Side-chain substitutions in a minibinder directed at a bacterial HIT family protein

Target, a HIT family protein from Betaproteobacteria: MNNKEATCELCDQDGGEVIFRNDFLRVVLVKDADYPGFCRVICNAHIAEMTDLEIHQRSNMMMTVCKVEQALREVLQPDKINLASLGNMTPHLHWHVIPRFEYDKHFPQPIWGVAQREGKSLLPLDWRSRVIKNIVTQLSISVAPI

Starting binder, 82 residues: GLTKQQKQQMMGIALVIAQALPSPKDKKEFIENMREAVKTSNIAAELEEGIKPAKAILEKNGLEQFVDVLESVAEDYKKAEQ

Computed backbone of the complex, before any changes:
Amino acid sequence: MNNKEATCELCDQDGGEVIFRNDFLRVVLVKDADYPGFCRVICNAHIAEMTDLEIHQRSNMMMTVCKVEQALREVLQPDKINLASLGNMTPHLHWHVIPRFEYDKHFPQPIWGVAQREGKSLLPLDWRSRVIKNIVTQLSISVAPI
Amino acid sequence: GLTKQQKQQMMGIALVIAQALPSPKDKKEFIENMREAVKTSNIAAELEEGIKPAKAILEKNGLEQFVDVLESVAEDYKKAEQ
């Protein structure tokens, strides 16, 4: 499989709460009180860049990112979704999928930018279970038979 | 009662959830239990009861988030029967 970097956080740990895993990638929910629904789609192998993937793997990765985005939009109805790969701190291929609200802590800045306000959450108490359910459901369509 | 589409959806969801189980033995047992539950159930109430052995496997592995998913999906099917 991958005997890659023992010091890589995404090789050593899942990177969040695992919602989906196959031989190629995993989808995790990041525990972040400021950004409910923040997900990552993480390549299981220690591969640095999208273009290091075979073409069908690139397509599979981006299709998964889009399905996670759609699931989050349906449940959370965010003002925007942010998609970002980045990876300067952890050069192990992953995509951030981040629901954004105009009331969140950093809007319109990236979540790694300058805070604009305290932030708040207007989501129902059951948002987490609904997000997990819808992501699993969307991804079950892509793993449907053959 | 449970439709063919609902049964297919539940098995698809089970196959996704199974990938989170770390043990090949637990994965196989979970899938077998879910397949049996879907096969033998004609109404949502039977499915709710039938998936309990599969849910126990998830609980043993600390995967309560997926127990919640299975329960929520079964509840959706029950509401659709009404």

The site on the target comprised a strand running from Val18 to Arg21, the loop residue Asn22, and a helical face bearing Ile132, Lys133, Val136, Thr137, Leu139 and Ser140. The starting binder met it with helices 1 and 4. From helix 1, Ile13 rested on target Val136, and Val16 on target Phe20, Val136 and Ser140. From helix 4, Gln65 hydrogen-bonded to target Glu17, Phe66 lay against target Ile19, Ile132 and Val136, and Val69, Ser72, Val73 and Asp76 surrounded target Lys133.

All structures and changes in binding described here were computed, and none was measured experimentally. Each variant was compared with its parent, the best design up to that point. Substitutions always refer to the binder.

1. Q65H/F66I was predicted to bind much worse than the starting design. In helix 4, Gln65 had hydrogen-bonded to target Glu17 and touched target Ile132, while Phe66 had covered a hydrophobic patch. The model could not place the variant reliably, so its new contacts were unknown. Isoleucine is shorter than phenylalanine and branches near the backbone, and may have covered the patch poorly.

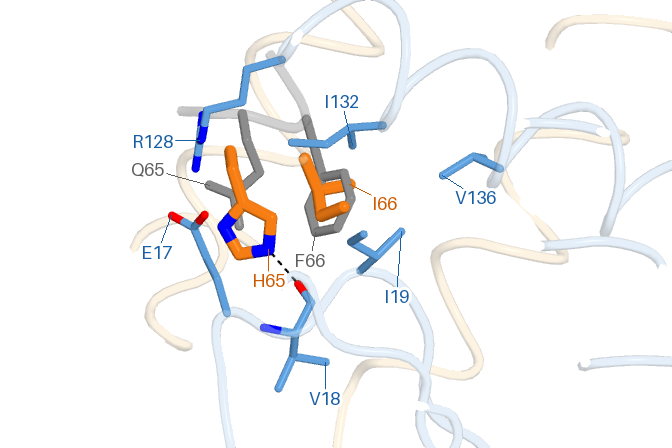
Q65H/F66I near target Glu17, Ile19, Ile132 and Val136, with old side chains in gray, new ones in orange and target residues in blue. Only one of the repeated predictions is pictured each time, with dashes for its possible hydrogen bonds; the discussion ignores those that don't recur across predictions.

2. I13P/V16A/F66L was far less likely to bind, by the model, and had no dependable orientation on the target. All three original side chains had met target Val136. Alanine offers less nonpolar surface than valine, and proline within helix 1 removes a backbone hydrogen bond, so lost packing and a distorted helix were both plausible causes.

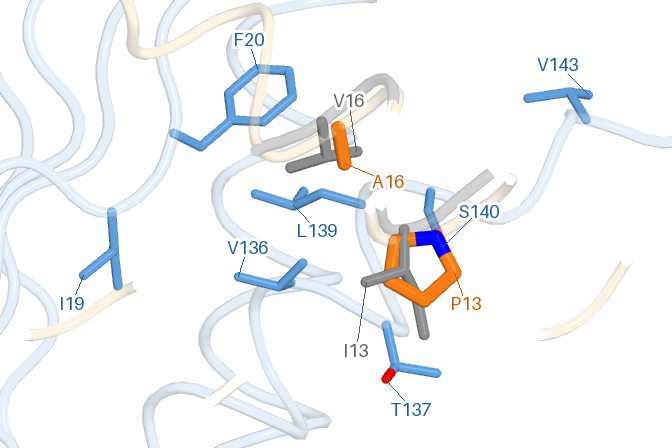
I13P and V16A beside target Phe20, Val136 and Ser140.

3. Q19L/F66L was expected to hurt binding. Binder Gln19, in helix 1, had only grazed target Arg21 and Asn22, a polar edge with which a leucine side chain cannot hydrogen-bond. Leucine at 66 also replaced the ring that had spanned target Ile19, Ile132 and Val136. The modelled complex was too uncertain to show which change mattered.

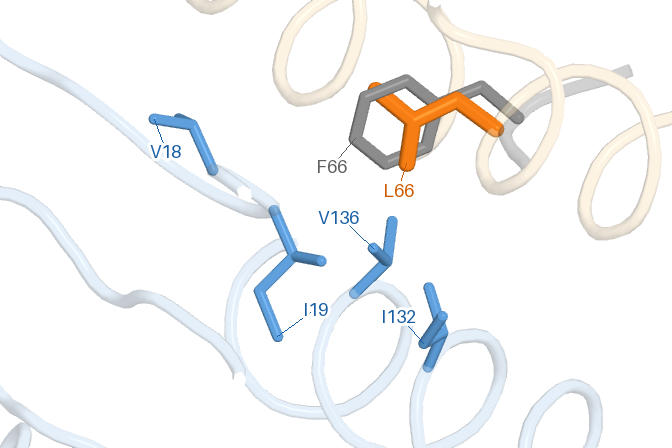
F66L with target Ile19, Ile132 and Val136.

4. G12S/I13V/F66L was predicted to bind worse. Ser12, like the glycine before it, hardly reached target Ser140. Val13 rested on target Thr137 in place of Val136, and Leu66 kept target Ile19 but lost Ile132 and Val136. Elsewhere, binder Val16 gained target Leu139, binder Val69 gained target Val136, and binder Gln65 bonded to the backbone of target Val18. These gains apparently did not offset the thinner packing of the two smaller side chains.

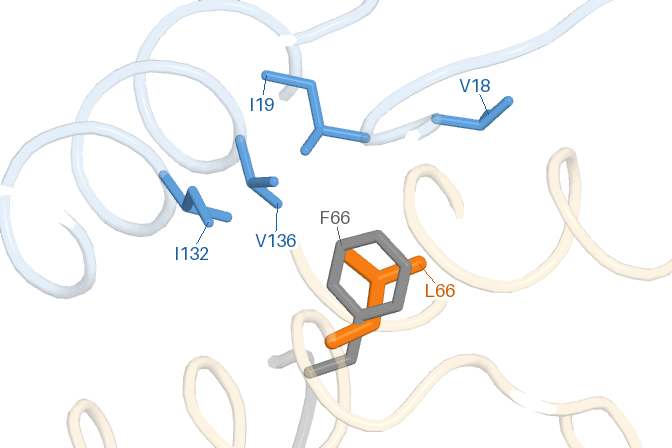
F66L among target Val18, Ile19, Ile132 and Val136.

5. With G12K/Q19H/V69Y, predicted binding fell sharply. Binder Gly12 and Gln19 had been peripheral, whereas Val69 in helix 4 had sat against target Ile132 and Lys133. No trustworthy complex emerged. Tyrosine may have been too large for the space between the helices, although lysine also added bulk where glycine had faced target Ser140.

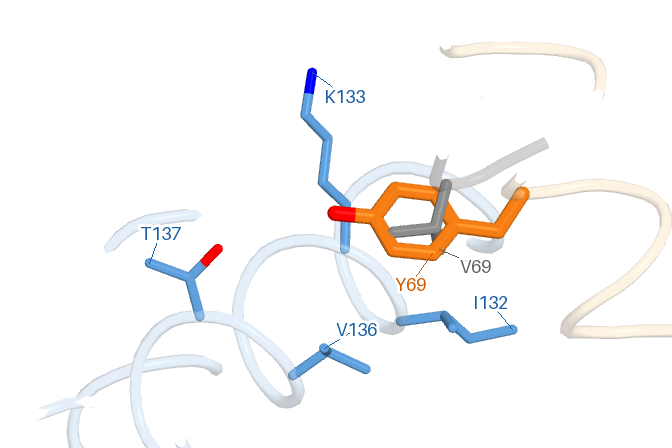
V69Y opposite target Ile132, Lys133 and Val136.

6. I13L/Q19E/D76N was much less likely to bind, by the model, which found no convincing placement for it. Binder Ile13 had touched target Val136, binder Gln19 had made little contact, and binder Asp76 had formed a salt bridge with target Lys133. Asparagine keeps the size of aspartate but lacks its charge, making loss of that bridge a reasonable, though unisolated, explanation.

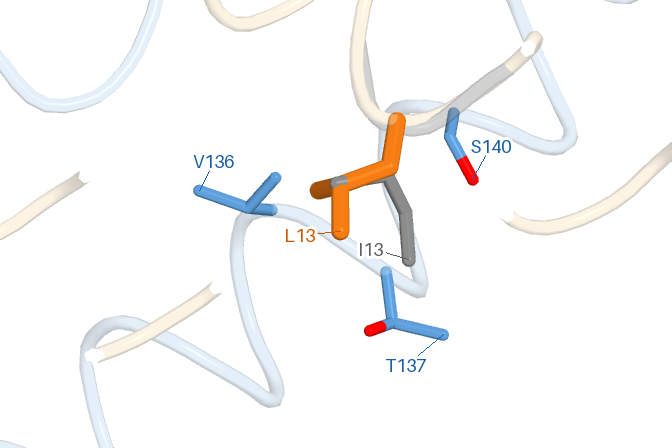
I13L laid onto the parent's binding position, near target Val136, Thr137 and Ser140.

7. V16A/F66W/S72D was expected to hurt considerably. The substitutions shrank the side chain facing target Phe20, enlarged the ring facing target Ile19 and Val136, and replaced the serine that hydrogen-bonded to target Lys133. Aspartate can in principle pair with lysine, but the variant's arrangement was unresolved and no such pairing could be confirmed.

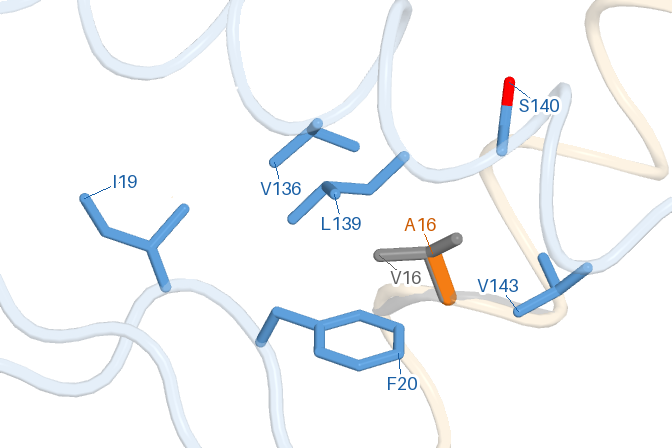
V16A superimposed on the parent complex, with target Phe20, Val136 and Ser140.

8. V16S/F66I was predicted to bind far worse, and its position on the target was uncertain. Serine put a small polar group where Val16 had packed against target Phe20 and Val136, while isoleucine shortened the reach of position 66. Both changes probably weakened the hydrophobic center of the interface.

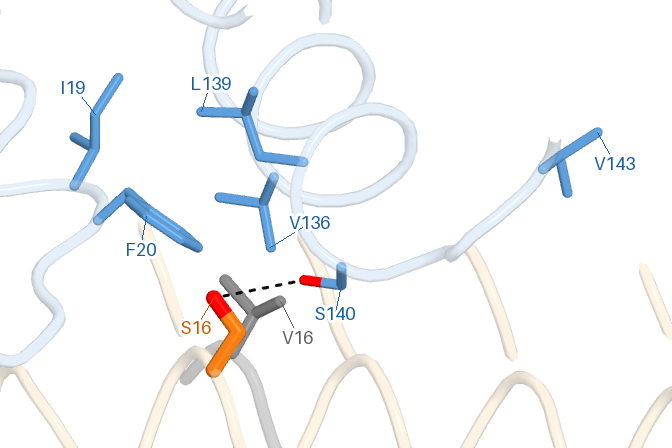
V16S facing target Phe20, Val136, Leu139 and Ser140.

9. For V16L/Q65Y/F66Y, the model indicated a much lower likelihood of binding. Leucine kept position 16 nonpolar but made it longer. Tyrosine replaced the amide that had bonded to target Glu17 at 65, and added a hydroxyl to the ring on the hydrophobic patch at 66. Crowding was a possible cause, but there was no reliable structure in which to check it.

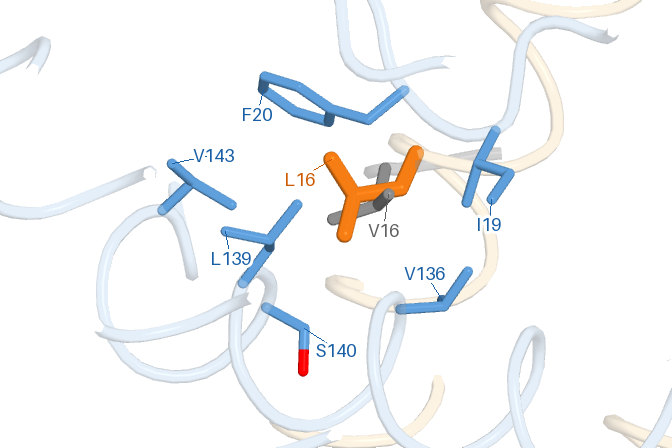
V16L next to target Phe20, Val136, Leu139 and Ser140.

10. I17Y/V73Q/D76M was predicted to bind much worse. Binder Ile17 had only brushed target Val136, while binder Val73 had packed against target Lys133 and Asp76 had paired with its charge. The new contacts could not be established. Methionine cannot form a salt bridge, so the loss was again consistent with a need for an acid at 76.

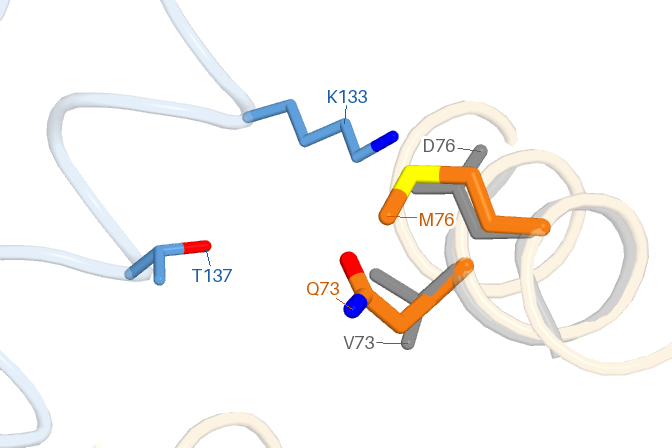
V73Q/D76M overlaid on the parent's position, beside target Lys133 and Thr137.

11. Q19E/F66M was predicted to bind better and became the parent. Where glutamine had scarcely touched the target, binder Glu19 lay against target Phe20 and Asn22. Met66 kept target Val136 but gave up Ile19 and Ile132. Binder Val16 gained target Leu139, binder Val69 gained target Val136, and binder Gln65 left target Ile132 and hydrogen-bonded to target Arg128. Flexible, unbranched methionine may have let the helices settle differently, though neither substitution could be credited alone. Q19E had also appeared in variant 6, so it did not guarantee a gain.

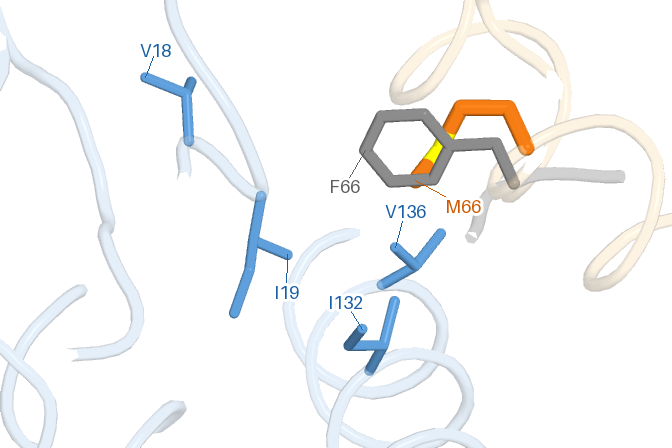
F66M with target Val18, Ile19, Ile132 and Val136.

12. Against the new parent, V16I/E19S/D76V was expected to hurt badly, and it yielded no credible complex. Binder Val16 had fitted against target Phe20, Leu139 and Ser140, where isoleucine may have been too large. Serine probably fell short of the contacts that binder Glu19 had made with target Phe20 and Asn22, and valine removed the charge opposite target Lys133.

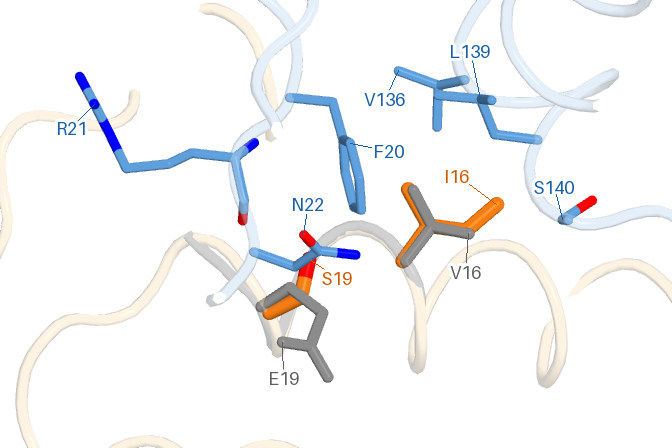
V16I and E19S placed on the parent's binding position, near target Phe20, Asn22, Leu139 and Ser140.

13. Q5E/V16N/D76S was far less likely to bind, by the model. Binder Gln5 had made no lasting contact with the target. Asparagine introduced a polar amide at the position facing target Phe20 and Leu139, and serine could not preserve the salt bridge to target Lys133. These two changes were the likelier causes, although the variant could not be docked with any certainty.

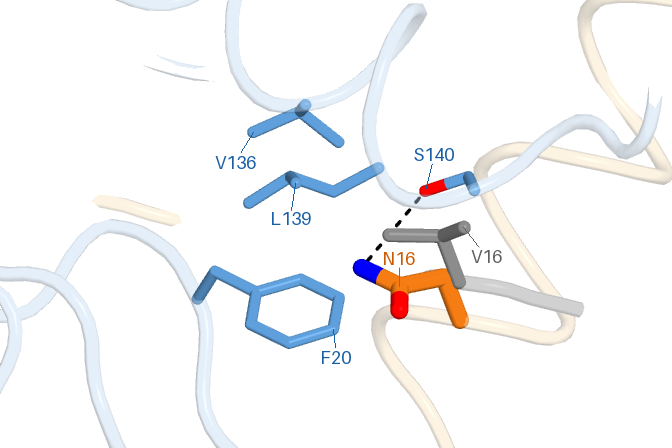
V16N opposite target Phe20, Val136, Leu139 and Ser140.

14. A20S/E59R/D68E was expected to help and was carried forward. Binder Ala20, in helix 1, had made only marginal contact with target Arg21, whereas Ser20 hydrogen-bonded to that residue's backbone. A small hydroxyl suits an exposed strand edge, where backbone groups are available as partners. Positions 59 in helix 3 and 68 in helix 4 had no steady target contact before or after, and binder Gln65 lost its bond to target Arg128. The serine was the most direct explanation, but indirect effects of the other two were not excluded.

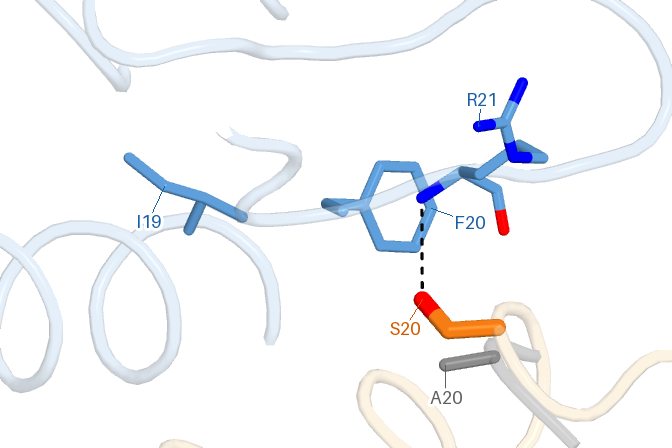
A20S alongside target Ile19, Phe20 and Arg21.

15. S20L/S72G/V73Q was predicted to bind far worse than this parent. Binder Leu20 lost the backbone hydrogen bond and only skimmed target Val18, Ile19 and Arg21. Gly72 lost the serine's bond to target Lys133, although Gln73 now bonded to and lay along that lysine, which Val73 had hardly reached in this parent. Binder Glu19 also came away from target Phe20 and Asn22, and binder Ile17 from target Val136. The bulkier leucine may have displaced helix 1, and the new glutamine bond was evidently insufficient to compensate.

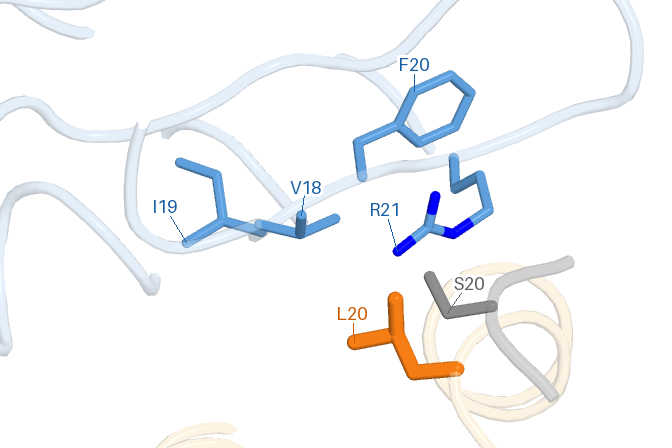
S20L beside target Val18, Ile19, Phe20 and Arg21.

16. S23N/E49K/Q65H was more likely to bind, by the model, and replaced the parent. Position 23, in a loop, and position 49, in helix 3, remained without stable target contacts. Binder Gln65 had hydrogen-bonded to target Glu17, whereas His65 packed against target Ile19 and bonded to its backbone. Binder Glu19 gained a hydrogen bond to target Asn22 and binder Met66 reached target Phe20, while binder Val16 lost target Val136. Histidine's flat, polar ring appeared well suited to the strand edge. Its presence in variant 1 suggested that any benefit depended on its neighbors, possibly on methionine rather than isoleucine at 66.

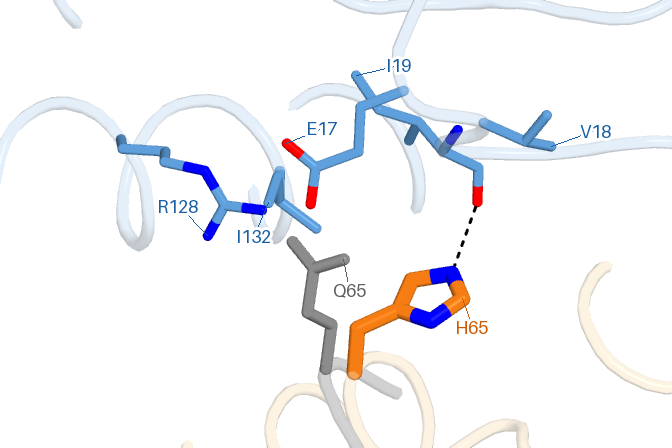
Q65H near target Glu17, Val18, Ile19 and Ile132.

17. E19K/V69T was expected to hurt substantially. Binder Lys19 still rested on target Phe20 but lost the hydrogen bond to target Asn22. Thr69, which exchanges a methyl of valine for a hydroxyl, kept target Lys133 but lost Val136. Binder His65 gained target Ile132 but lost its backbone bond to target Ile19, and binder Met66 moved from target Phe20 to Ile19. The charge reversal and the added polarity could each have disturbed the fit along the strand.

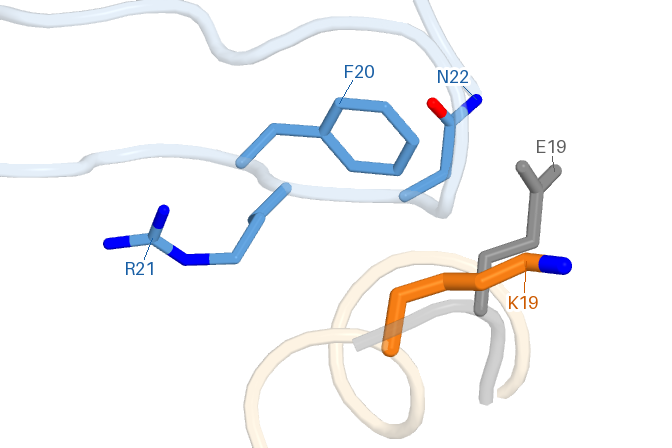
E19K with target Phe20, Arg21 and Asn22.

The best design overall was variant 16, which carried Q19E/A20S/S23N/E49K/E59R/Q65H/F66M/D68E. It was predicted to bind far better than the starting design, and its interface was modelled with confidence.

Final binder: GLTKQQKQQMMGIALVIAESLPNPKDKKEFIENMREAVKTSNIAAELEKGIKPAKAILRKNGLEHMVEVLESVAEDYKKAEQ

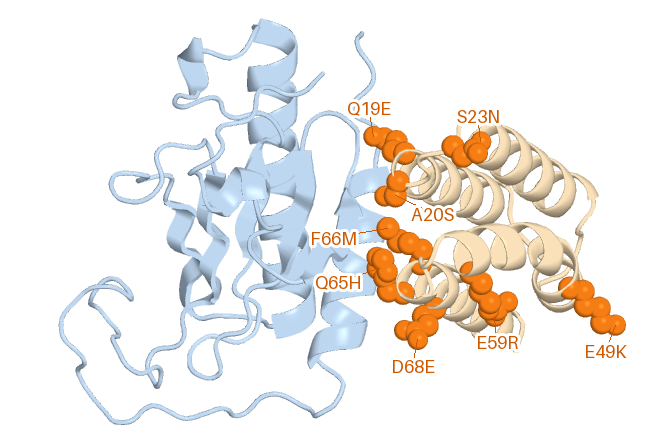
The final complex, with the target in pale blue, the binder in pale orange and side chains that differ from the start as orange spheres.

For this target, the predictions favored a closely fitted hydrophobic center. Binder Val16 lay against target Phe20, Leu139 and Ser140, Met66 against target Phe20 and Val136, and Val69 against target Lys133 and Val136. Smaller, larger and polar replacements at 16 all accompanied large predicted losses, as did tyrosine or threonine at 69. At 66, flexible methionine was the only replacement found in an improved design, and variants with leucine, isoleucine, tyrosine or tryptophan fared worse.

Around that center, the predictions favored polar groups matched to specific partners. Along the strand and loop, these were binder His65 for the backbone of target Ile19, a small hydroxyl at binder Ser20 for the backbone of target Arg21, and binder Glu19 for target Asn22. On the helix, target Lys133 was best served by a hydrogen bond from binder Ser72 and a salt bridge from binder Asp76. The changes to avoid, by the model, were removing the charge at 76, replacing the serine at 20 with a bulky nonpolar group or that at 72 with glycine, and reversing the charge at 19. Because every variant combined substitutions, these preferences remain inferences from patterns rather than isolated effects.